The starting design was a 78-residue helical minibinder with no well-defined placement on its target, a PadR N-terminal domain-containing transcription regulator from Lactobacillaceae. All structures and binding effects here are a prediction model's presumably sensible guesses, and none was measured.

Target sequence: MRQGISSQMLKGILQGVILMILSKEPEYGYSLSKKMNSYGLEDIPKGTIYPLLTAMQKRGLIEGKNKASAVGPTRKYYFITEDGQAAKKEFINEWYQLQQSINLLVEEEDPDEY

Starting binder: MSREELEKYADELVEEAKKEGKTIGELFNDGEKKAKNFSAEDAIEFFDILAEKAEKRLGFSPELLIDWVFFVLSKLLQ

Backbone model:
Amino acid sequence: MRQGISSQMLKGILQGVILMILSKEPEYGYSLSKKMNSYGLEDIPKGTIYPLLTAMQKRGLIEGKNKASAVGPTRKYYFITEDGQAAKKEFINEWYQLQQSINLLVEEEDPDEY
Amino acid sequence: MSREELEKYADELVEEAKKEGKTIGELFNDGEKKAKNFSAEDAIEFFDILAEKAEKRLGFSPELLIDWVFFVLSKLLQ
């Protein structure tokens, strides 16, 4: 089932998730994927994550720093910015409001149909 | 490009790397050359496929494979 609204909502949700993860510690590609999996957000396509990180960096919500790796190519670590912290807080407030509204609607549904 | 076409290219590169004893860096350099003219969407999918096949068939470290995927995508999609 593909719907434009759910794709856009998923995008906005992933940005908030990434900001919350990065607010705890910096991450690079692999470690960010592992953190998302640990919260049950599994199998998120890299085709979704990589462009989102690029867009977030262009908007100044995160910044990337290249670090040398002894065993592989240069790694790009992502750090949350001050603007990113503000966006994280705004996302959390908006999430609680949305959750409350959606829960009211969900309570009206017949669970046997799902 | 179809996923089947991307898988075929990835299979060819992984088999060649196995036959010739290529390093992970050589594999990804070959992948970069193959993907030079791919769309952004195709390149991203191709390197996900290449990394998965390289882990399973060549035993390369998943951590290093992801490092290489991000590195080559940063070069191709600048």

Each mutant was made from, and compared with, the best design so far. Residues belong to the binder unless marked as the target's.

The first mutant was A51->G in helix 3, where the alanine, like the rest of the starting design, had no contacts that could be assigned. Computed binding went down. The pose stayed uncertain, so contacts cannot explain this, although glycine generally costs a helix some stability.

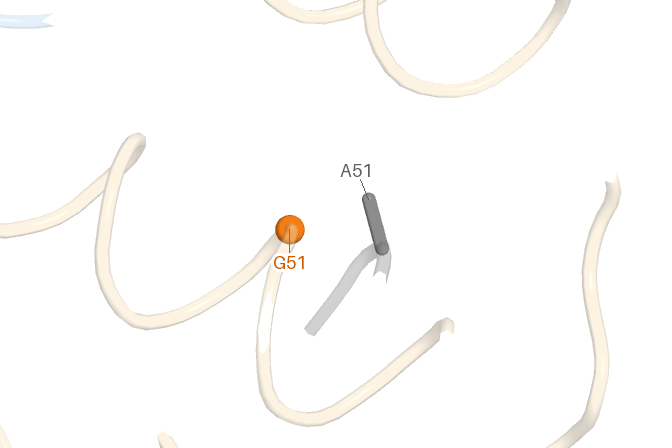
A51->G, with the old side chain gray and the new one orange; target residues, otherwise blue, are too distant to be drawn. Throughout, dashed lines are the polar contacts of just the one model drawn; the discussion ignores those that don't recur across predictions.

W68->M + F70->N exchanged two helix 4 aromatics for a flexible thioether and a small amide. The pair was predicted to be harmful, and no clear pose emerged. Losing hydrophobic surface may have mattered, but the effect cannot be divided between the two.

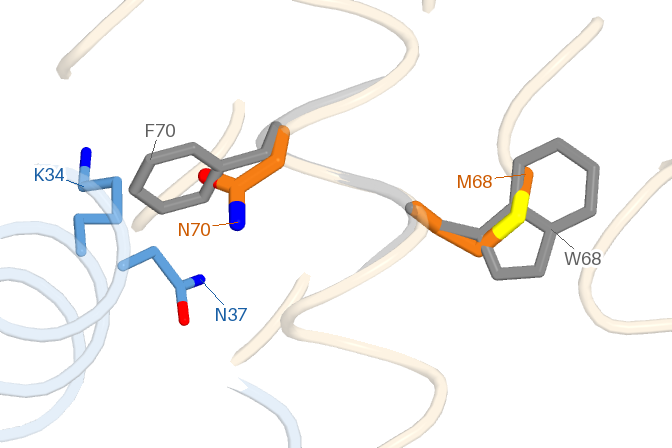
W68->M + F70->N with target K34 and N37, the old binder laid onto the new pose.

D48->Y + F71->I put a bulky ring in place of an acid on helix 3 and a branched aliphatic group in place of a ring on helix 4. The modelled interaction got weaker. With the binder still poorly placed, there were no contacts to account for it.

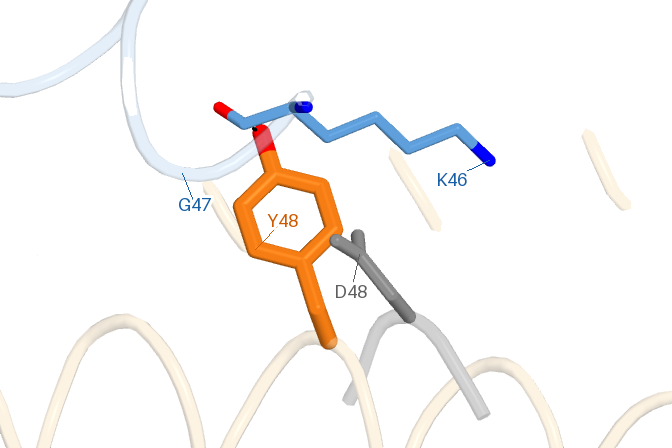
D48->Y beside target K46 and G47.

W68->D replaced the large indole on helix 4 with a short carboxylate. Computed binding fell, again without a dependable pose. Aspartate offers little packing surface and is a poor helix former, and either could have contributed.

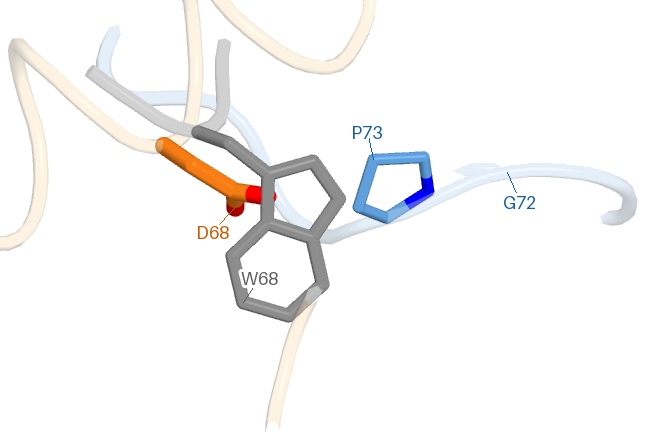
W68->D with target G72 and P73.

E63->R reversed a charge near the beginning of helix 4. This was predicted to be harmful. The placement remained unresolved, so a preference for an acid here was only a guess.

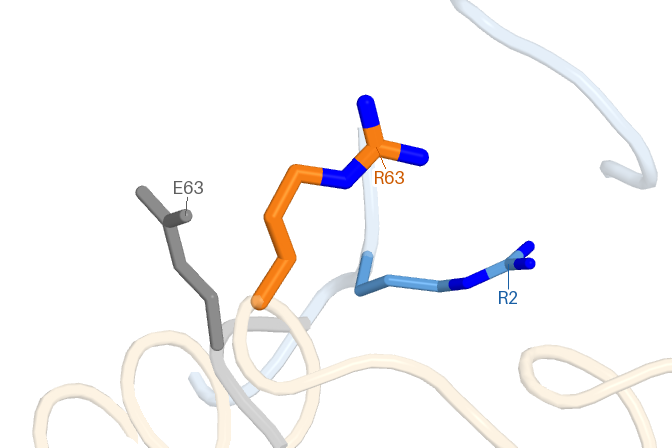
E63->R with target R2, the old binder laid onto the new pose.

K56->E + E63->D reversed a charge on helix 3 and shortened the helix 4 acid by one methylene. The modelled interaction weakened, and there was no trustworthy interface to show which replacement was responsible.

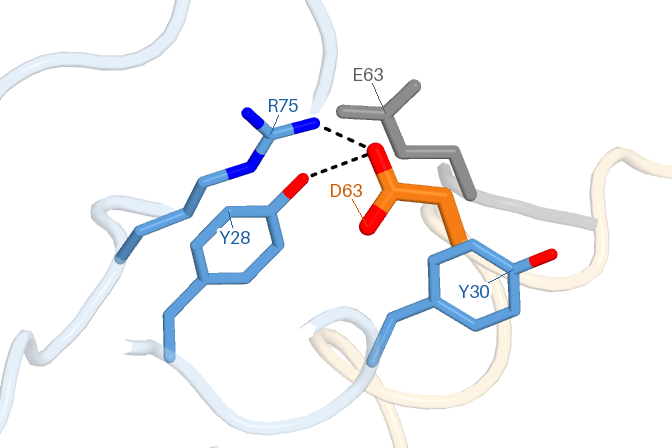
E63->D with target Y28, Y30 and R75.

W68->T tried a small, neutral, beta-branched residue in place of the tryptophan. Computed binding dropped and the pose stayed unsettled. Together with the aspartate result, this suggested that small polar side chains suited position 68 poorly, whether charged or not.

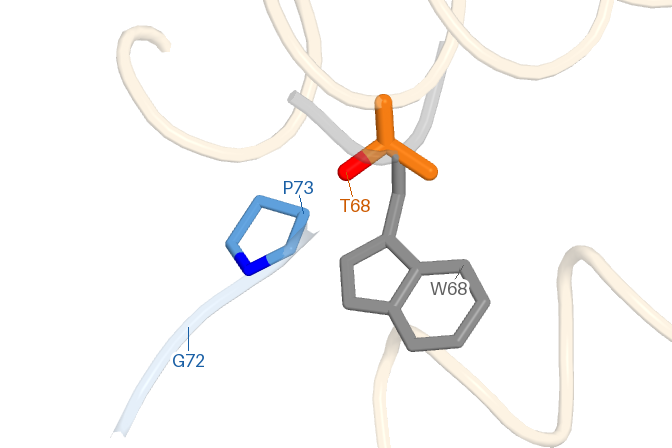
W68->T near target G72 and P73.

I44->V + L64->M + L73->F reshaped three hydrophobic side chains, trimming one on helix 3 and making two on helix 4 longer or bulkier. The combination was predicted to be harmful, for no reason that its uncertain pose could reveal. The starting sequence remained the best design so far.

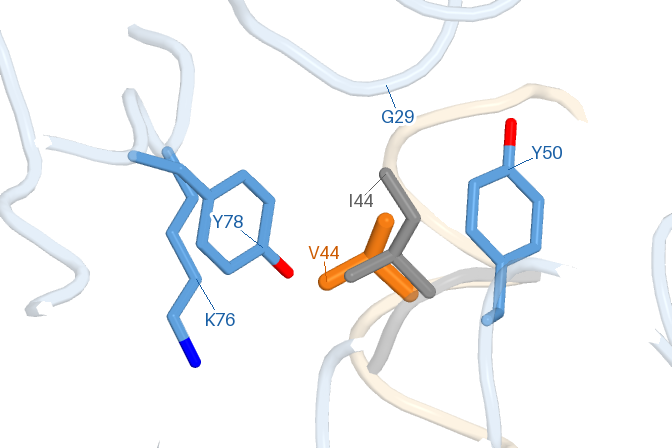
I44->V with target G29, Y50, K76 and Y78, the old binder laid onto the new pose.

E52->D + L65->A shortened an acid on helix 3 and a hydrophobic residue on helix 4, neither with known target partners. Computed binding went up, and both replacements were carried forward. The binder now had a readable pose, with helices 3 and 4 against the target, yet neither D52 nor A65 made a consistent contact with it. The benefit may have been indirect, perhaps through how the helices packed together, and cannot be credited to either replacement alone.

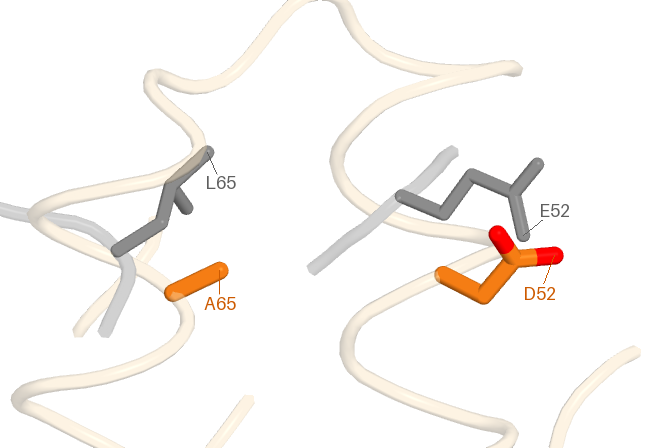
E52->D + L65->A, with no target residue near enough to be drawn.

On that background, I44->V + E63->D + F70->A shortened three interface residues. I44 had rested against target G47 and P51. E63 had hydrogen-bonded to target Y28, lain against target Y30 and formed a salt bridge with target R75, while F70 had nestled among target G29, I49, Y50 and L53. The modelled interaction got much weaker, and the defined pose was lost. Alanine probably could not fill the space left by the ring, and the shorter residues at 44 and 63 may have fallen short of their partners, but their shares are unknown.

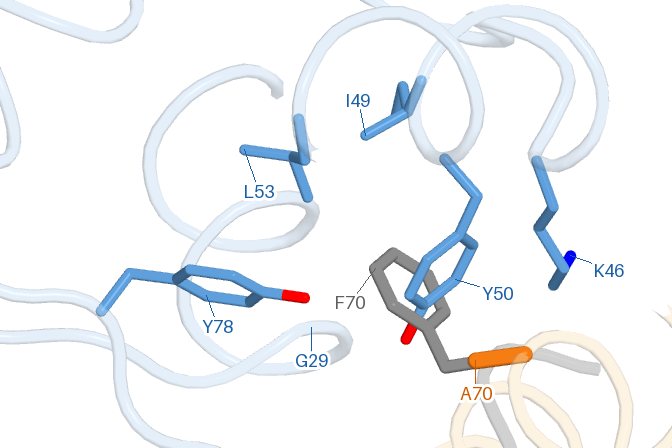
F70->A among target G29, K46, I49, Y50, L53 and Y78.

L64->F + F71->D changed two helix 4 residues facing a target loop, where L64 had touched target V71 and the binder's F71 had leaned on target P73. Computed binding fell sharply, leaving no reliable placement. Aromatic rings sit well against proline, whereas a carboxylate would be costly to bury there. That is a plausible cause, though the larger residue at 64 could also have interfered.

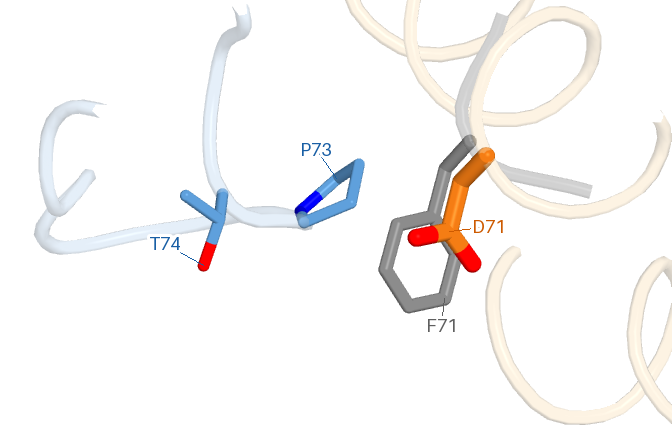
F71->D with target P73 and T74.

I44->N + E63->G put an amide where isoleucine had met target G47 and P51, and removed the side chain that had engaged target Y28, Y30 and R75. This was predicted to be very harmful, and the binder no longer settled into a clear position. Asparagine is presumably a poor match for a glycine and proline surface, and glycine cannot supply the glutamate's salt bridge. Either loss might have been enough.

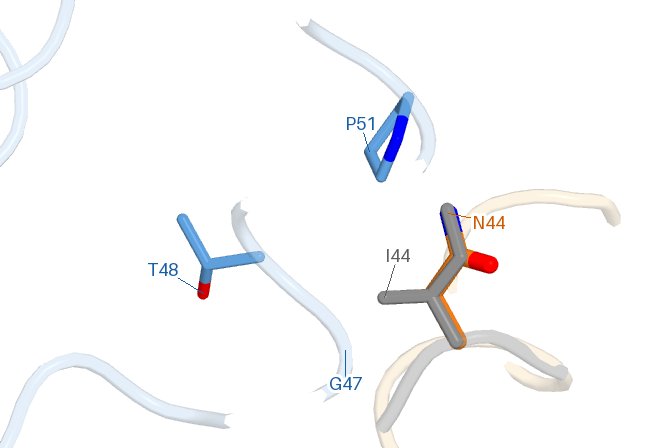
I44->N with target G47, T48 and P51, the mutant laid onto the earlier design's pose.

A51->G came up again, now alongside D52 and A65, where the alanine just grazed target K46. This time the modelled interaction got stronger, and the glycine was kept. G51 itself still only brushed the lysine, but D52 gained a salt bridge to it, V69 packed against it, and F71 reached target T74. In exchange, D48 lost its contact with target P45 and its hydrogen bond to the target G47 backbone, and L64 left target V71. Removing the methyl may have let the helices settle more closely around target K46. Since the same replacement had lowered computed binding in the starting design, any such benefit apparently depended on the surrounding sequence.

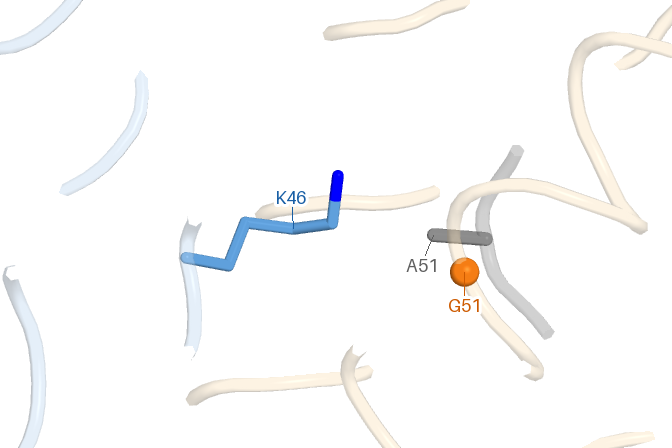
A51->G next to target K46.

E55->A removed a helix 3 acid that had only marginal contact with target K46. Computed binding went down. A55 had no regular target partner, and I66 lost its packing against target G29. The glutamate may have helped by attracting the lysine, since opposite charges need not be in close contact to interact.

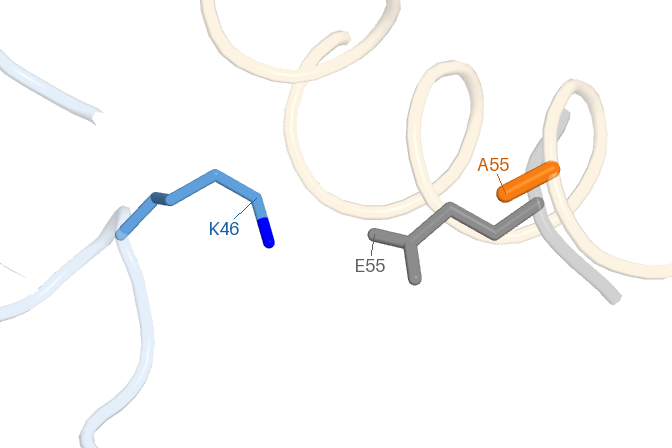
E55->A with target K46.

M1->P + I66->M + W68->Y changed the N-terminal loop and two helix 4 positions. M1 had made no lasting target contact, I66 had packed against target G29, Y30 and K46, and W68 had lain on target P73. Computed binding rose by a large margin, making this the best design so far. M66 kept the isoleucine's partners and added target S33, Y68 stayed on target P73, and F70 regained a contact with target I49. P1 stayed out of the interface. The longer, unbranched methionine probably fitted the target helix better, while tyrosine preserved the ring that the other replacements at 68 had lacked. Neither was tested alone.

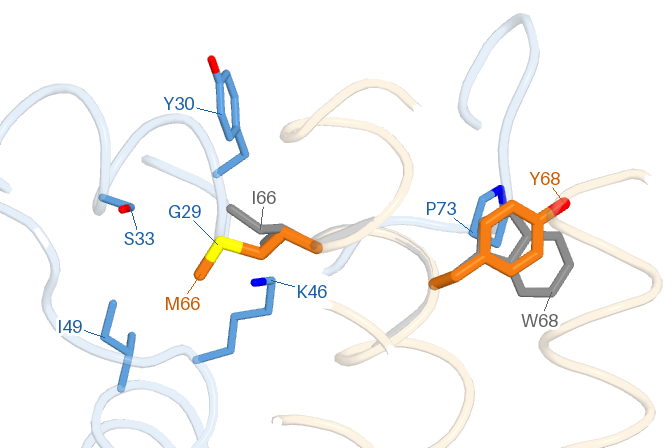
I66->M + W68->Y with target G29, Y30, S33, K46, I49 and P73.

P1->M restored the original first residue in place of a proline with no steady target partner. It was predicted to be harmless, with computed binding about unchanged, and the design with P1 was retained. The methionine did not engage the target either, which pointed to positions 66 and 68, singly or together, as the source of the preceding gain.

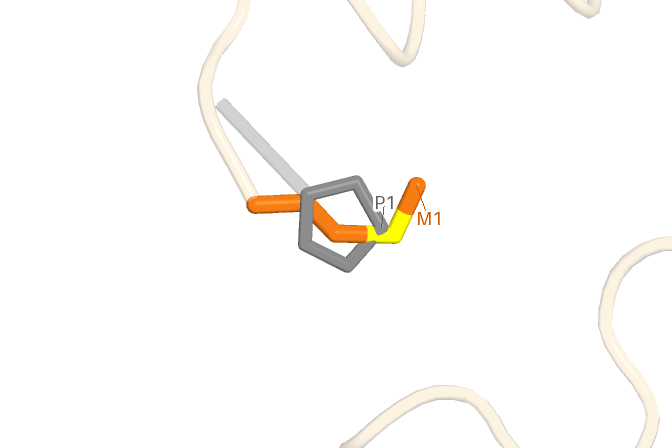
P1->M, with no target residue close enough to appear.

In D48->A + P62->D + F71->I, all three old residues had been near the target. D48 at this stage hydrogen-bonded to the backbone of target K46 and G47 and packed against the latter, P62 skimmed target Y30, and F71 covered target P73 and T74. The modelled interaction became far weaker, with no dependable pose. Alanine cannot make those side-chain hydrogen bonds and isoleucine lacks a flat face for the loop, so both are suspects, although the new charge at 62 cannot be excluded.

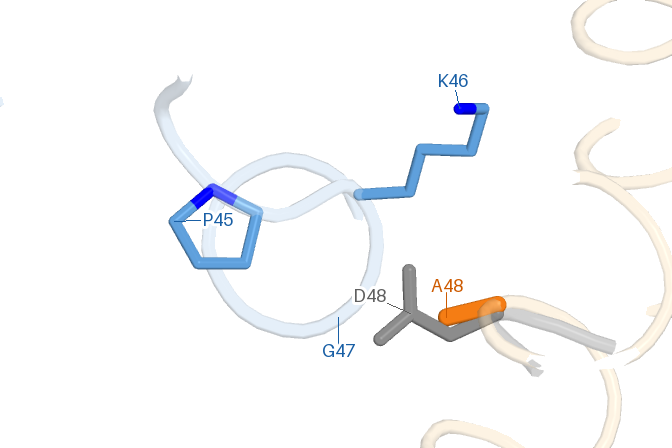
D48->A with target P45, K46 and G47.

D67->V + F71->V placed two valines on helix 4. D67 had packed against target P73 and R75 and formed a salt bridge with that arginine, while F71 had rested on target P73 and T74. The pair was predicted to be strongly harmful, and the placement became uncertain. Losing a charge pair and a ring together probably loosened the hold on the target loop, and two beta-branched residues may also have strained the helix.

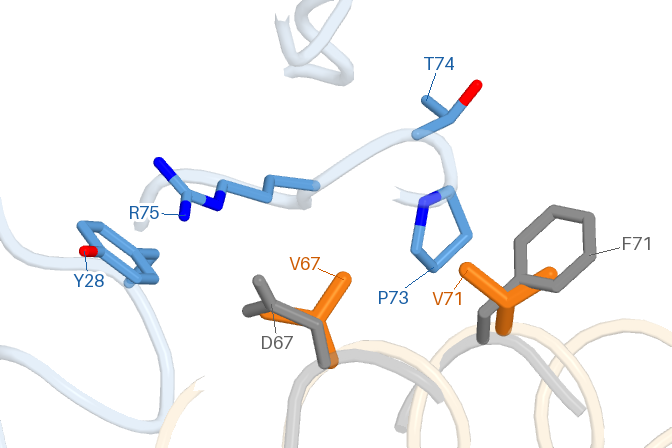
D67->V + F71->V with target Y28, P73, T74 and R75, the mutant laid onto the earlier design's pose.

L64->P + D67->F replaced a leucine that lightly touched target G72 and P73, along with the aspartate paired with target R75. Computed binding dropped steeply, and no clear pose remained. Phenylalanine, like valine, cannot balance the arginine's charge, and proline may have distorted helix 4. Both mutants at 67 fitted a need for the acid, though neither isolated it.

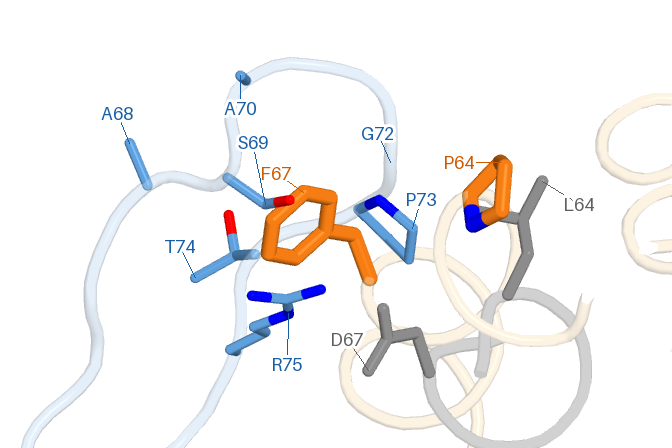
L64->P + D67->F with target residues including G72, P73, T74 and R75, the mutant laid onto the earlier design's pose.

The best design overall carried M1->P + A51->G + E52->D + L65->A + I66->M + W68->Y. Its modelled interaction was far stronger than that of the starting design, and its interface was predicted with confidence.

Final binder: PSREELEKYADELVEEAKKEGKTIGELFNDGEKKAKNFSAEDAIEFFDILGDKAEKRLGFSPELAMDYVFFVLSKLLQ

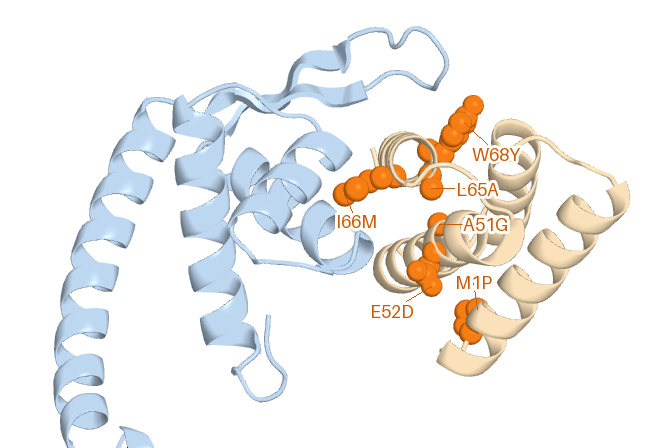
The whole final complex, with the target pale blue, the binder pale orange and the side chains that differ from the start as orange spheres.

For this target, the predictions favored a hydrophobic face on helix 4. F70 sat among target G29, I49, Y50 and L53, and the flexible M66 spanned target G29, Y30, S33 and K46. Aromatics at 68 and 71 met target P73, with F71 also reaching target T74. At the edge of this patch, L73 packed against target Y50, S74 made a backbone hydrogen bond with that tyrosine, and I44 on helix 3 covered target G47 and P51.

Around that face, the predictions favored acids directed at two basic target residues. E63 and D67 paired with target R75, and E63 also hydrogen-bonded to target Y28. Target K46 formed a salt bridge with E55 in the final model and lay against V69, while D48 held the backbone of target K46 and G47. The shorter D52 and A65 were favored as a pair, and glycine at 51 only once they were present.

The models argued against small polar residues at 68, a positive charge at 63 and removal of the acid at 55. The largest predicted losses all came from combined replacements, so they speak less firmly about single positions, but they favored keeping the rings at 70 and 71, a full-sized hydrophobic residue at 44 and the acids at 48, 63 and 67, and avoiding proline at 64.